User: The target is a bacterial VOC domain-containing protein.
Target sequence: MIKIKDIAFTGYPVTDLAKARHFYENILGLTAKVYSEEEACSTGDEKGWIEYELPSGTFAITNVAPDWKPSTSGPSIALEVADINSALQDLKKNDVPIALEPFESPVCFFAVILDPDKNSVILHQRKTTHPDYTD
Starting minibinder: GMTPNELLQEGYDLIDEGDESDVDLEAPPEHAEAFFSVIRRYKEAKKRGETRREAEALDAALAKAVLALVDSEFRYRRR

The predicted pose of the binder on its target:
């Protein structure tokens, strides 16, 4: 019997690693895993695998697999934000493409944005006041 | 043409108060079926008293179905 222990990471393929790092790190504010100085220098802007640790797991971006291609469709990561309207204001200042503007569902607010390779990233804000739901 | 958010609102209107027979959707069959399939699943989940996680998954699924439709040639009209 195969026994799955955990999710090791969720990966997104990117092309221009420097542009992708700018998006995920400077615009979205994710913190790359700390590397040794040698590893940090050797990752350069050309090829690499960058990991972002989040409270519930690891999100990674990479351009080391040429047949692993970015896509607007398919699986997506949903990133929880504290205030989706503030996030969208900042994203628009940075000219980030917005595929779906913030929308209110019964349980959340959500939007869909595109990274530099047009991978879809869902921004999500859970409602804390819905009477029928618990965290 | 309809914006993604306008079509998304139509989806929630069908979930809450409507039925897919109330609309004509001309689109590639796989995208039209994805859209209505999510709506049917969401309606059924609401009847069961869906959990928050279930609703979040259905919200994401509806968003994806809407985006696939708006990236295709589609026409949406109320009957």
């Amino acid at each position: 019997m195969i026994k799955i222990k955990d999710i090791a990471f969720t990966g997104y393929p990117v092309t221009d690693l420097a542009k992708a790092r700018h998006f995920y790190e400077n615009i979205l504010g994710l913190t790359a895993k700390v590397y040794s100085e040698e590893e940090a220098c050797s990752t350069g802007d050309e090829k690499g695998w960058i990991e972002y640790e989040l409270p519930s797991g690891t999100f990674a971006i990479t351009n080391v697999a040429p047949d692993w291609k970015p896509s607007t469709s398919g699986p997506s990561i949903a990133l929880e934000v504290a205030d989706i309207n503030s996030a969208l204001q900042d994203l628009k200042k940075n000219d980030v493409p917005i595929a779906l503007e913030p929308f209110e569902s019964p349980v959340c607010f959500f939007a869909v944005i595109l990274d530099p390779d047009k991978n879809s990233v869902i921004l999500h804000q859970r409602k804390t006041t819905h009477p029928d739901y618990t965290d | 043409g309809m914006t993604p958010n306008e079509l998304l609102q139509e989806g929630y209107d069908l979930i809450d108060e409507g039925d897919e027979s109330d609309v004509d959707l001309e689109a590639p069959p796989e995208h039209a079926e994805a859209f209505f399939s999510v709506i049917r699943r969401y309606k059924e989940a609401k009847k069961r008293g869906e959990t928050r996680r279930e609703a979040e998954a259905l919200d994401a699924a509806l968003a994806k179905a809407v985006l696939a439709l708006v990236d295709s040639e589609f026409r949406y009209r109320r009957r």

Advisor: All the structures and binding outcomes here come from modelling the interface, so they are predictions rather than measurements.

User: The first mutant is L8K. In the binder's first helix, L8 rests against the target's L100, F103 and F110. What does lysine do there?

Advisor: It brings a large predicted loss, and the model can no longer place the binder with confidence. There are no reliable new contacts to read, but the likely problem is that a charged side chain replaces leucine in a hydrophobic patch, where it would give up water with nothing to compensate.

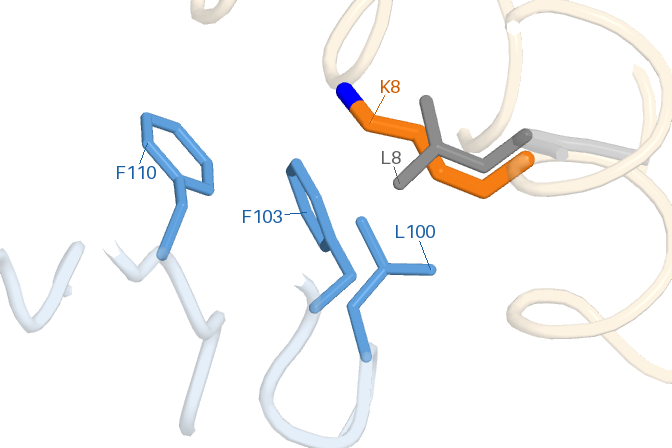
The L8K change beside target residues L100, F103 and F110, with the old side chain in gray, the new one in orange and the target's residues in blue. Here and below, any dashes link polar atoms that lie close in one sampled model; the text counts only contacts that most of the models share.

User: What about R52W, R53M and E56F together, in the binder's third helix? R52 hydrogen-bonds to the backbone of the target's K127, lies against Y133 and forms a salt bridge with D135. R53 is near the like-charged R126, while E56 contacts H124 and forms a salt bridge with R126.

Advisor: The three add up to a predicted loss. W52 meets the target's V107, D132 and Y133, M53 finds no lasting partner, and F56 lies against V107, C108 and H124. Elsewhere, binder K64 gains a hydrogen bond to the target's T72 backbone, and binder E50 loses one to Y133. The added hydrophobic contact may not repay the missing salt bridges, though this mutant cannot single out any one change.

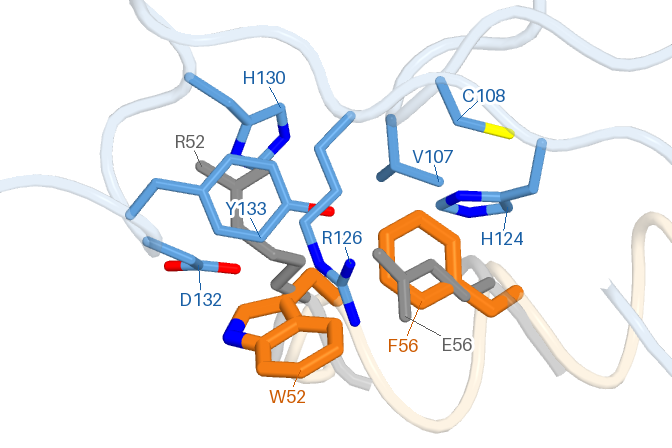
R52W and E56F with target residues V107, C108, H124, R126, H130, D132 and Y133.

User: In the first helix, binder N5 touches the target's E101 and hydrogen-bonds to its backbone. How does N5H fare?

Advisor: The prediction is a loss. H5 touches E101 and F103, but its hydrogen bond goes to the backbone of P102 instead. Binder A55 also picks up contact with the target's Y133. A rigid ring may be unable to reproduce the bond that asparagine's amide makes with E101.

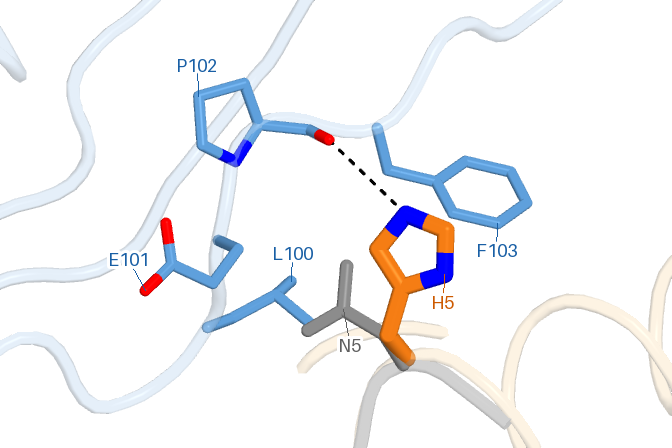
N5H with target residues L100, E101, P102 and F103.

User: Suppose N5Q comes with Y12F and T51S. Besides the N5 bond to E101, that involves binder Y12, which lies against the target's F103 and S105, and T51, a loop residue that only grazes Y133.

Advisor: This combination also gives a predicted loss. Q5 contacts L100 and E101 without the backbone hydrogen bond, while F12 and S51 keep their predecessors' partners. The missing bond is a plausible cause, but the changes are not separated here.

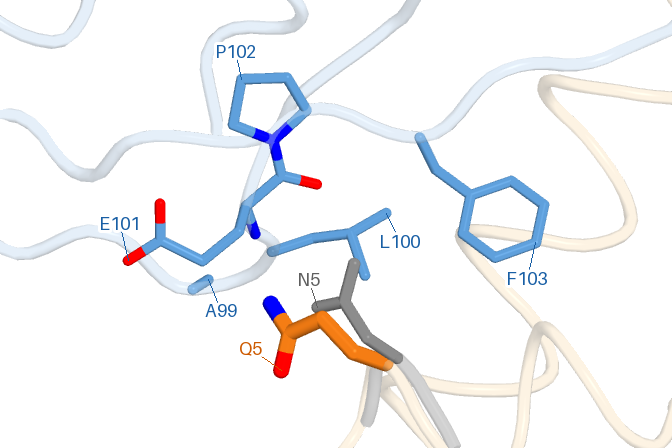
N5Q with target residues A99, L100, E101, P102 and F103.

User: What if the only change is E56Y, replacing the binder glutamate that meets the target's H124 and R126?

Advisor: A large loss is predicted, with no dependable placement of the binder. Tyrosine is bulky and neutral, so it cannot form the salt bridge with R126. That suggests the negative charge matters here.

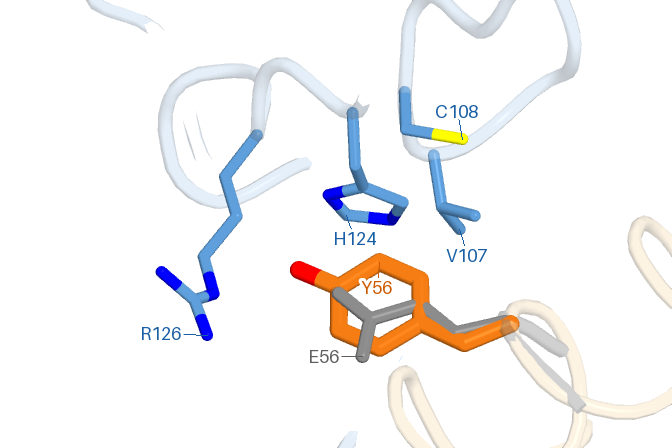
E56Y with target residues V107, C108, H124 and R126.

User: And R52W alone? The binder's arginine has been engaging the target's K127 backbone, Y133 and D135.

Advisor: Predicted binding is essentially unchanged, and the baseline remains the starting design. W52 lies against D132 and Y133 and hydrogen-bonds to D132. Binder E56 gains a hydrogen bond to the target's H124, while binder E50 loses its bond to Y133. The new contacts seem to offset the old ones, so the D135 salt bridge looks dispensable. This also points toward E56F or R53M as the source of the earlier loss.

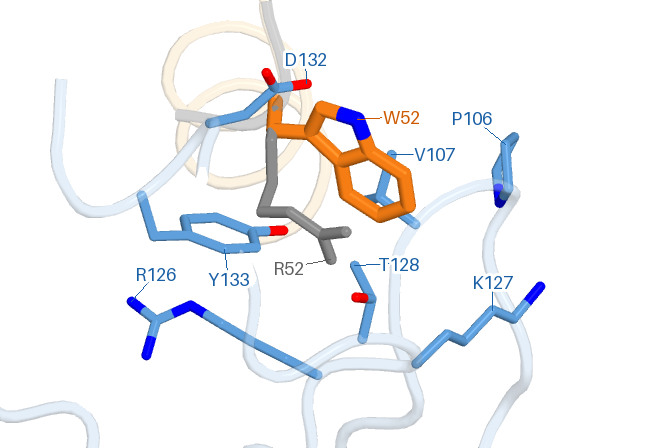
R52W with target residues P106, V107, R126, K127, T128, D132 and Y133.

User: How about E56R, which reverses the binder's charge next to the target's H124 and R126?

Advisor: The result is a large predicted loss, and the binder's position becomes uncertain. An attraction to R126 presumably turns into a repulsion. Together with E56Y, this supports a need for an acidic side chain.

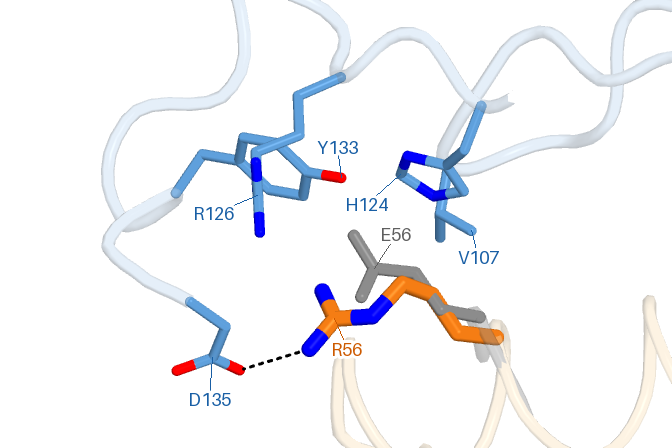
E56R with target residues V107, H124, R126, Y133 and D135.

User: N5S puts a smaller polar residue where the binder bonds to the target's E101 backbone. What happens?

Advisor: It comes out as a predicted loss, and the model settles on no trustworthy arrangement. Serine can form hydrogen bonds, but it may be too short to reach this partner. Polarity alone does not appear to be enough.

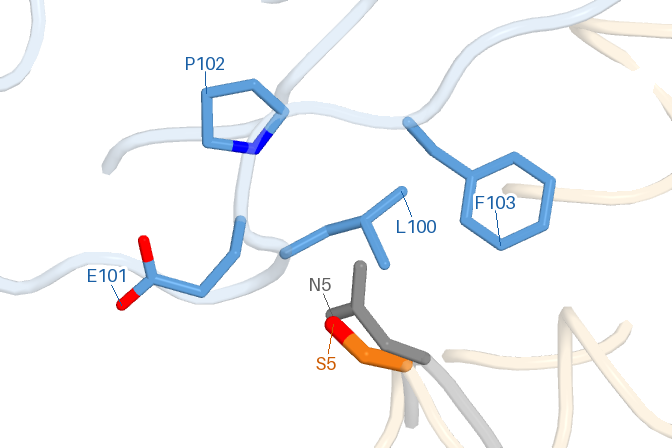
N5S with target residues L100, E101, P102 and F103.

User: Binder D16, farther along the first helix, has no consistent contact with the target. What does D16F do?

Advisor: It produces a predicted gain and becomes the baseline. F16 reaches the target's P106, although binder R52 loses its hydrogen bond to the K127 backbone. Aromatic rings sit well against proline, so the likely benefit is a new nonpolar contact from a position that was contributing little.

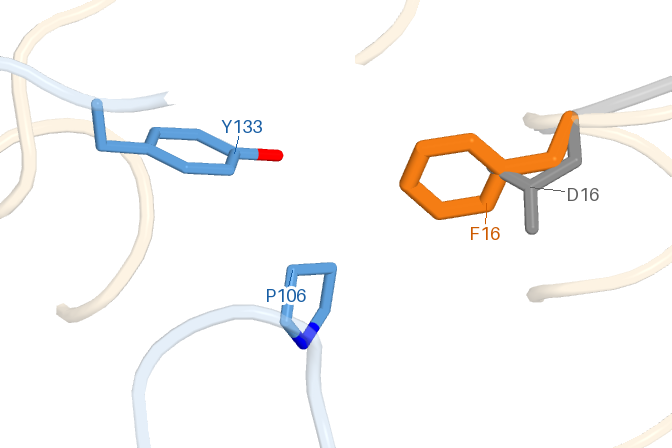
D16F with target residues P106 and Y133.

User: On that baseline, consider Y42F, E44R and E50A. In the binder's second helix, Y42 just brushes the target's P106 and E44 has no regular partner. E50, in the following loop, touches Y133 and hydrogen-bonds to it.

Advisor: Together they yield a predicted gain, and all three carry forward. F42 lightly touches Y133, and R44 still has no stable contact. A50 stays against Y133 and makes a backbone-to-backbone hydrogen bond with the target's T134, while binder R52 loses its salt bridge with D135. Removing negative charge near the target's acidic tail may help, as may the backbone pairing, but no single change can take the credit.

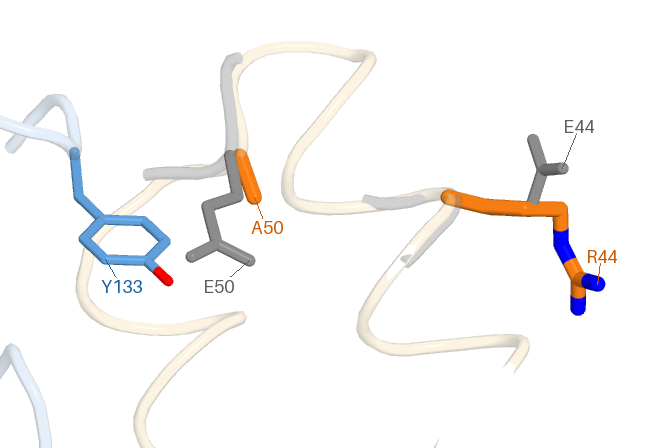
E50A and E44R with target residue Y133.

User: Binder R52 now contacts the target's V107, R126 and H130, with its charge close to that of R126, and its backbone bonds to that of T134. What about R52E?

Advisor: The model predicts a loss. E52 touches V107 and Y133, but the H130 contact and the T134 bond are gone, and no salt bridge with R126 appears. Since neutral tryptophan is tolerated on the starting design, positive charge is probably not essential. Glutamate may instead be a poor neighbor for the target's D132 and D135.

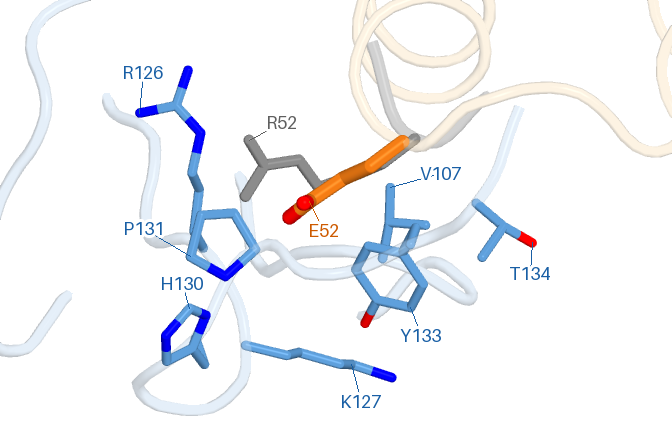
R52E with target residues V107, R126, K127, H130, P131, Y133 and T134.

User: What does E56R do on the current baseline, where binder E56 still touches the target's H124 and pairs with R126?

Advisor: Once more there is a large predicted loss, with no reliable model of the complex. The added changes do not rescue it, which fits the idea that arginine here is repelled by R126.

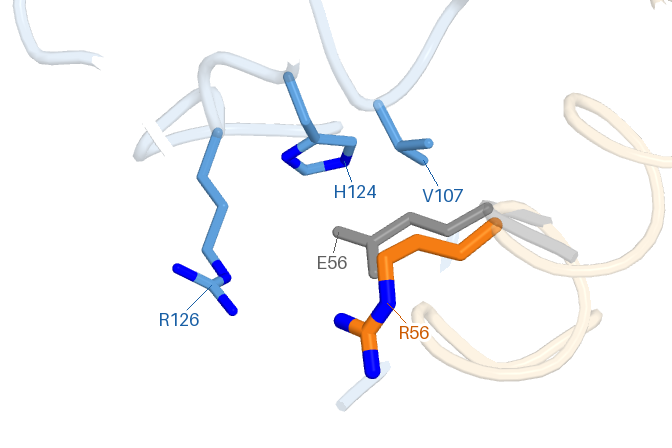
E56R with target residues V107, H124 and R126.

User: Take N5Y, A50S and A55L together. Binder N5 touches the target's L100 and E101 and bonds to the E101 backbone. A50 contacts Y133 and pairs with the T134 backbone, and A55, in the third helix, meets V107 and Y133.

Advisor: That set leads to a predicted loss. Y5 contacts E101 and F103 without the hydrogen bond, S50 only skims Y133 and T134, and L55 keeps alanine's partners. Binder R52 regains its salt bridge with D135. Losing the bonds to the target backbone may outweigh that, though the individual effects are unknown.

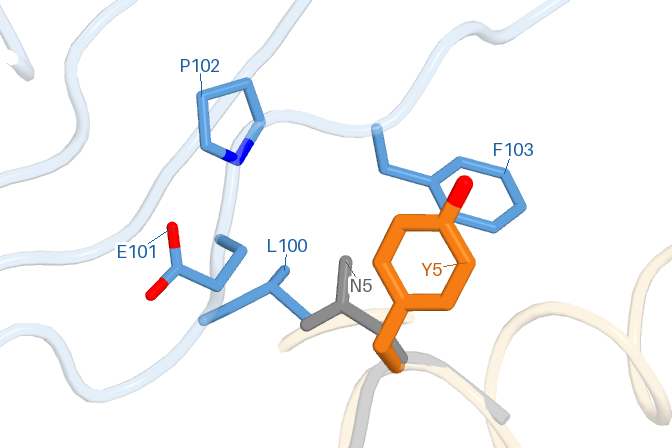
N5Y with target residues L100, E101, P102 and F103.

User: How does Y12F do by itself? The binder's tyrosine lies against the target's F103 and S105.

Advisor: This one is a predicted gain and joins the baseline. F12 contacts F103 and P106, and the rest of the helix adjusts. Binder N5 adds a hydrogen bond to the P102 backbone, and binder Q9 touches E104 and bonds to its backbone. In exchange, N5 and L8 lose contact with L100, and L8 also leaves F110. Removing the hydroxyl may let the helix sit better along this stretch of target backbone. The earlier mutant containing Y12F has other changes and a different baseline, either of which could mask the benefit.

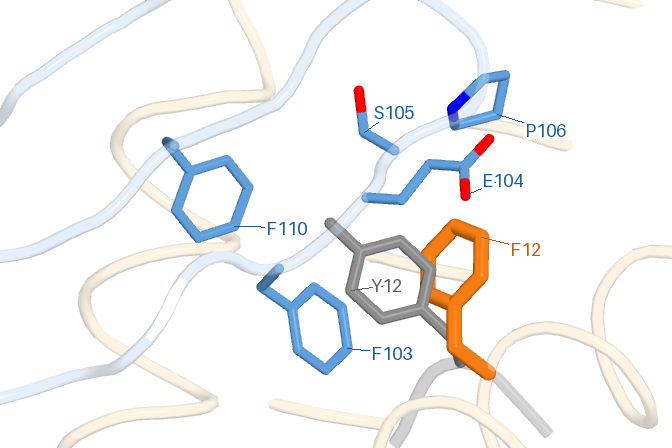
Y12F with target residues F103, E104, S105, P106 and F110.

User: Binder N5 now touches the target's E101 and bonds to the backbones of both E101 and P102. What about N5Q alone?

Advisor: There is no appreciable predicted change, so the baseline keeps N5. Q5 preserves both bonds and also touches L100, while binder L8 loses contact with F103. The longer amide apparently can do the same job in this setting. Unlike Q5 in the earlier combination, it holds on to the E101 backbone.

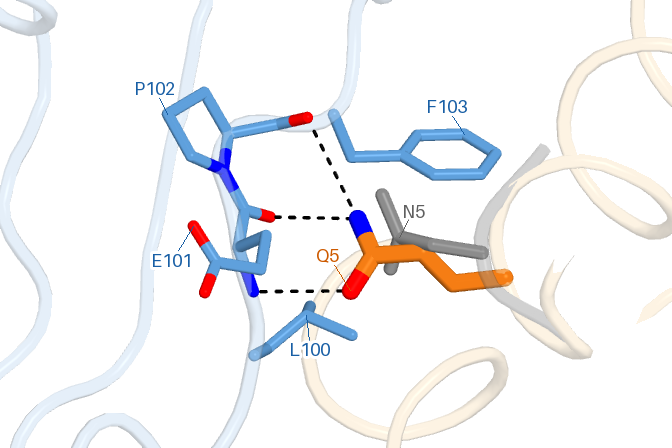
N5Q with target residues L100, E101, P102 and F103.

User: What happens with N5L, L8F and R52D? Binder N5 has those backbone bonds, and L8 rests on the target's F103. R52 contacts V107 and H130, lies near R126 and pairs with the T134 backbone.

Advisor: They cause a large predicted loss. L5 and F8 both contact L100 and F103, but leucine's side chain cannot hydrogen-bond. D52 touches V107 and bonds to H130, yet sits near the like-charged D132. Binder K46 loses its salt bridge with D132 and binder A50 its bonds to T134, while K64 gains a bond to the target's G74 backbone. Both the missing amide and the added acid could contribute, and the effect of L8F remains unresolved.

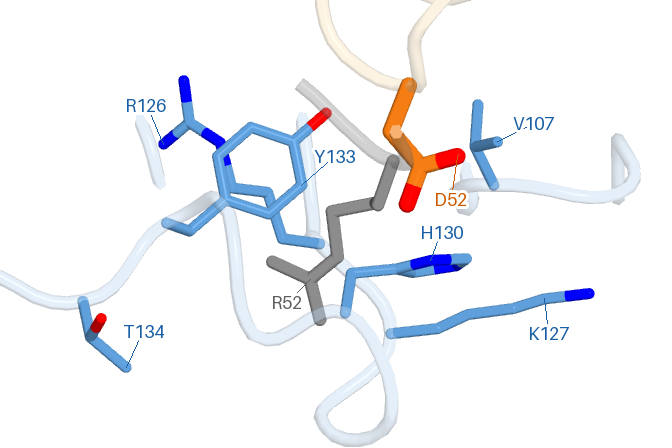
R52D with target residues V107, R126, K127, H130, Y133 and T134.

User: In the binder's loop, T51 now rests against the target's D135. How does T51Y fare?

Advisor: The predicted loss is large, and the binder shifts on the target. Y51 contacts P106 instead of D135. Binder L8 regains L100 and F110, and F12 touches S105, but N5 loses its bond to P102 and Q9 loses its hold on E104. The large ring may not fit in threonine's place, with effects that reach as far as the first helix.

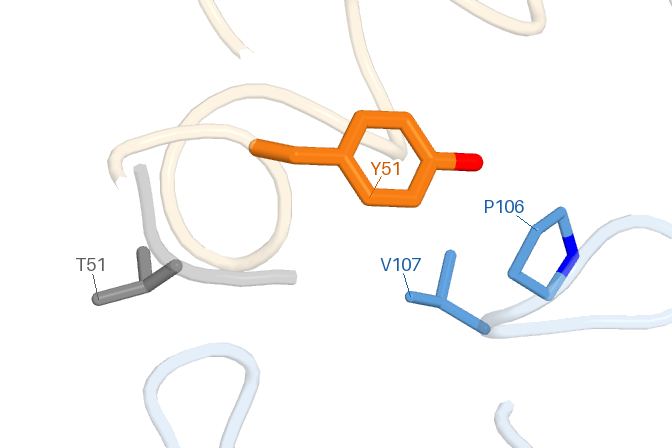
T51Y with target residues P106 and V107, the old binder laid onto the new pose.

User: Which design comes out best overall?

Advisor: It is the baseline carrying Y12F, D16F, Y42F, E44R and E50A. It shows a large predicted gain over the start, and its interface is modelled with confidence.
Final sequence: GMTPNELLQEGFDLIFEGDESDVDLEAPPEHAEAFFSVIRRFKRAKKRGATRREAEALDAALAKAVLALVDSEFRYRRR

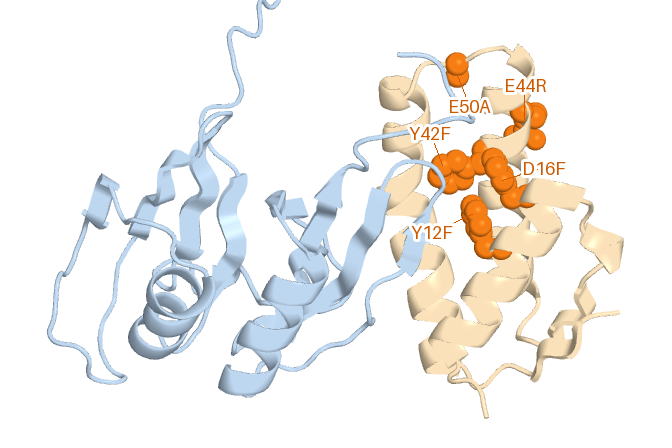
The whole final complex, with the target in pale blue, the binder in pale orange and the side chains that differ from the start as orange spheres.

User: What does this target want from a binder?

Advisor: The predictions favor nonpolar side chains along the target's L100, F103, P106 and F110. That means leucine at binder position 8 and phenylalanine at 12 and 16. Binder L62, A63 and V66 also cover this surface, though they are untested. Beside it, the target's exposed backbone at E101 and P102 suits an amide at binder position 5, and binder Q9 bonds similarly to E104.

The target's R126 favors glutamate at binder position 56. Along the target's tail, from D132 to D135, the best model has a salt bridge from binder K46 and backbone bonds from A50 and R52. F42, R44 and A50 are supported only as a group, and position 52 tolerates tryptophan on the starting design.

The predictions argue against lysine at binder position 8, an aromatic or positive residue at 56, an acid at 52 and a bulky ring at 51. They also disfavor replacements at position 5 that give up the hydrogen bond to the target's E101 backbone.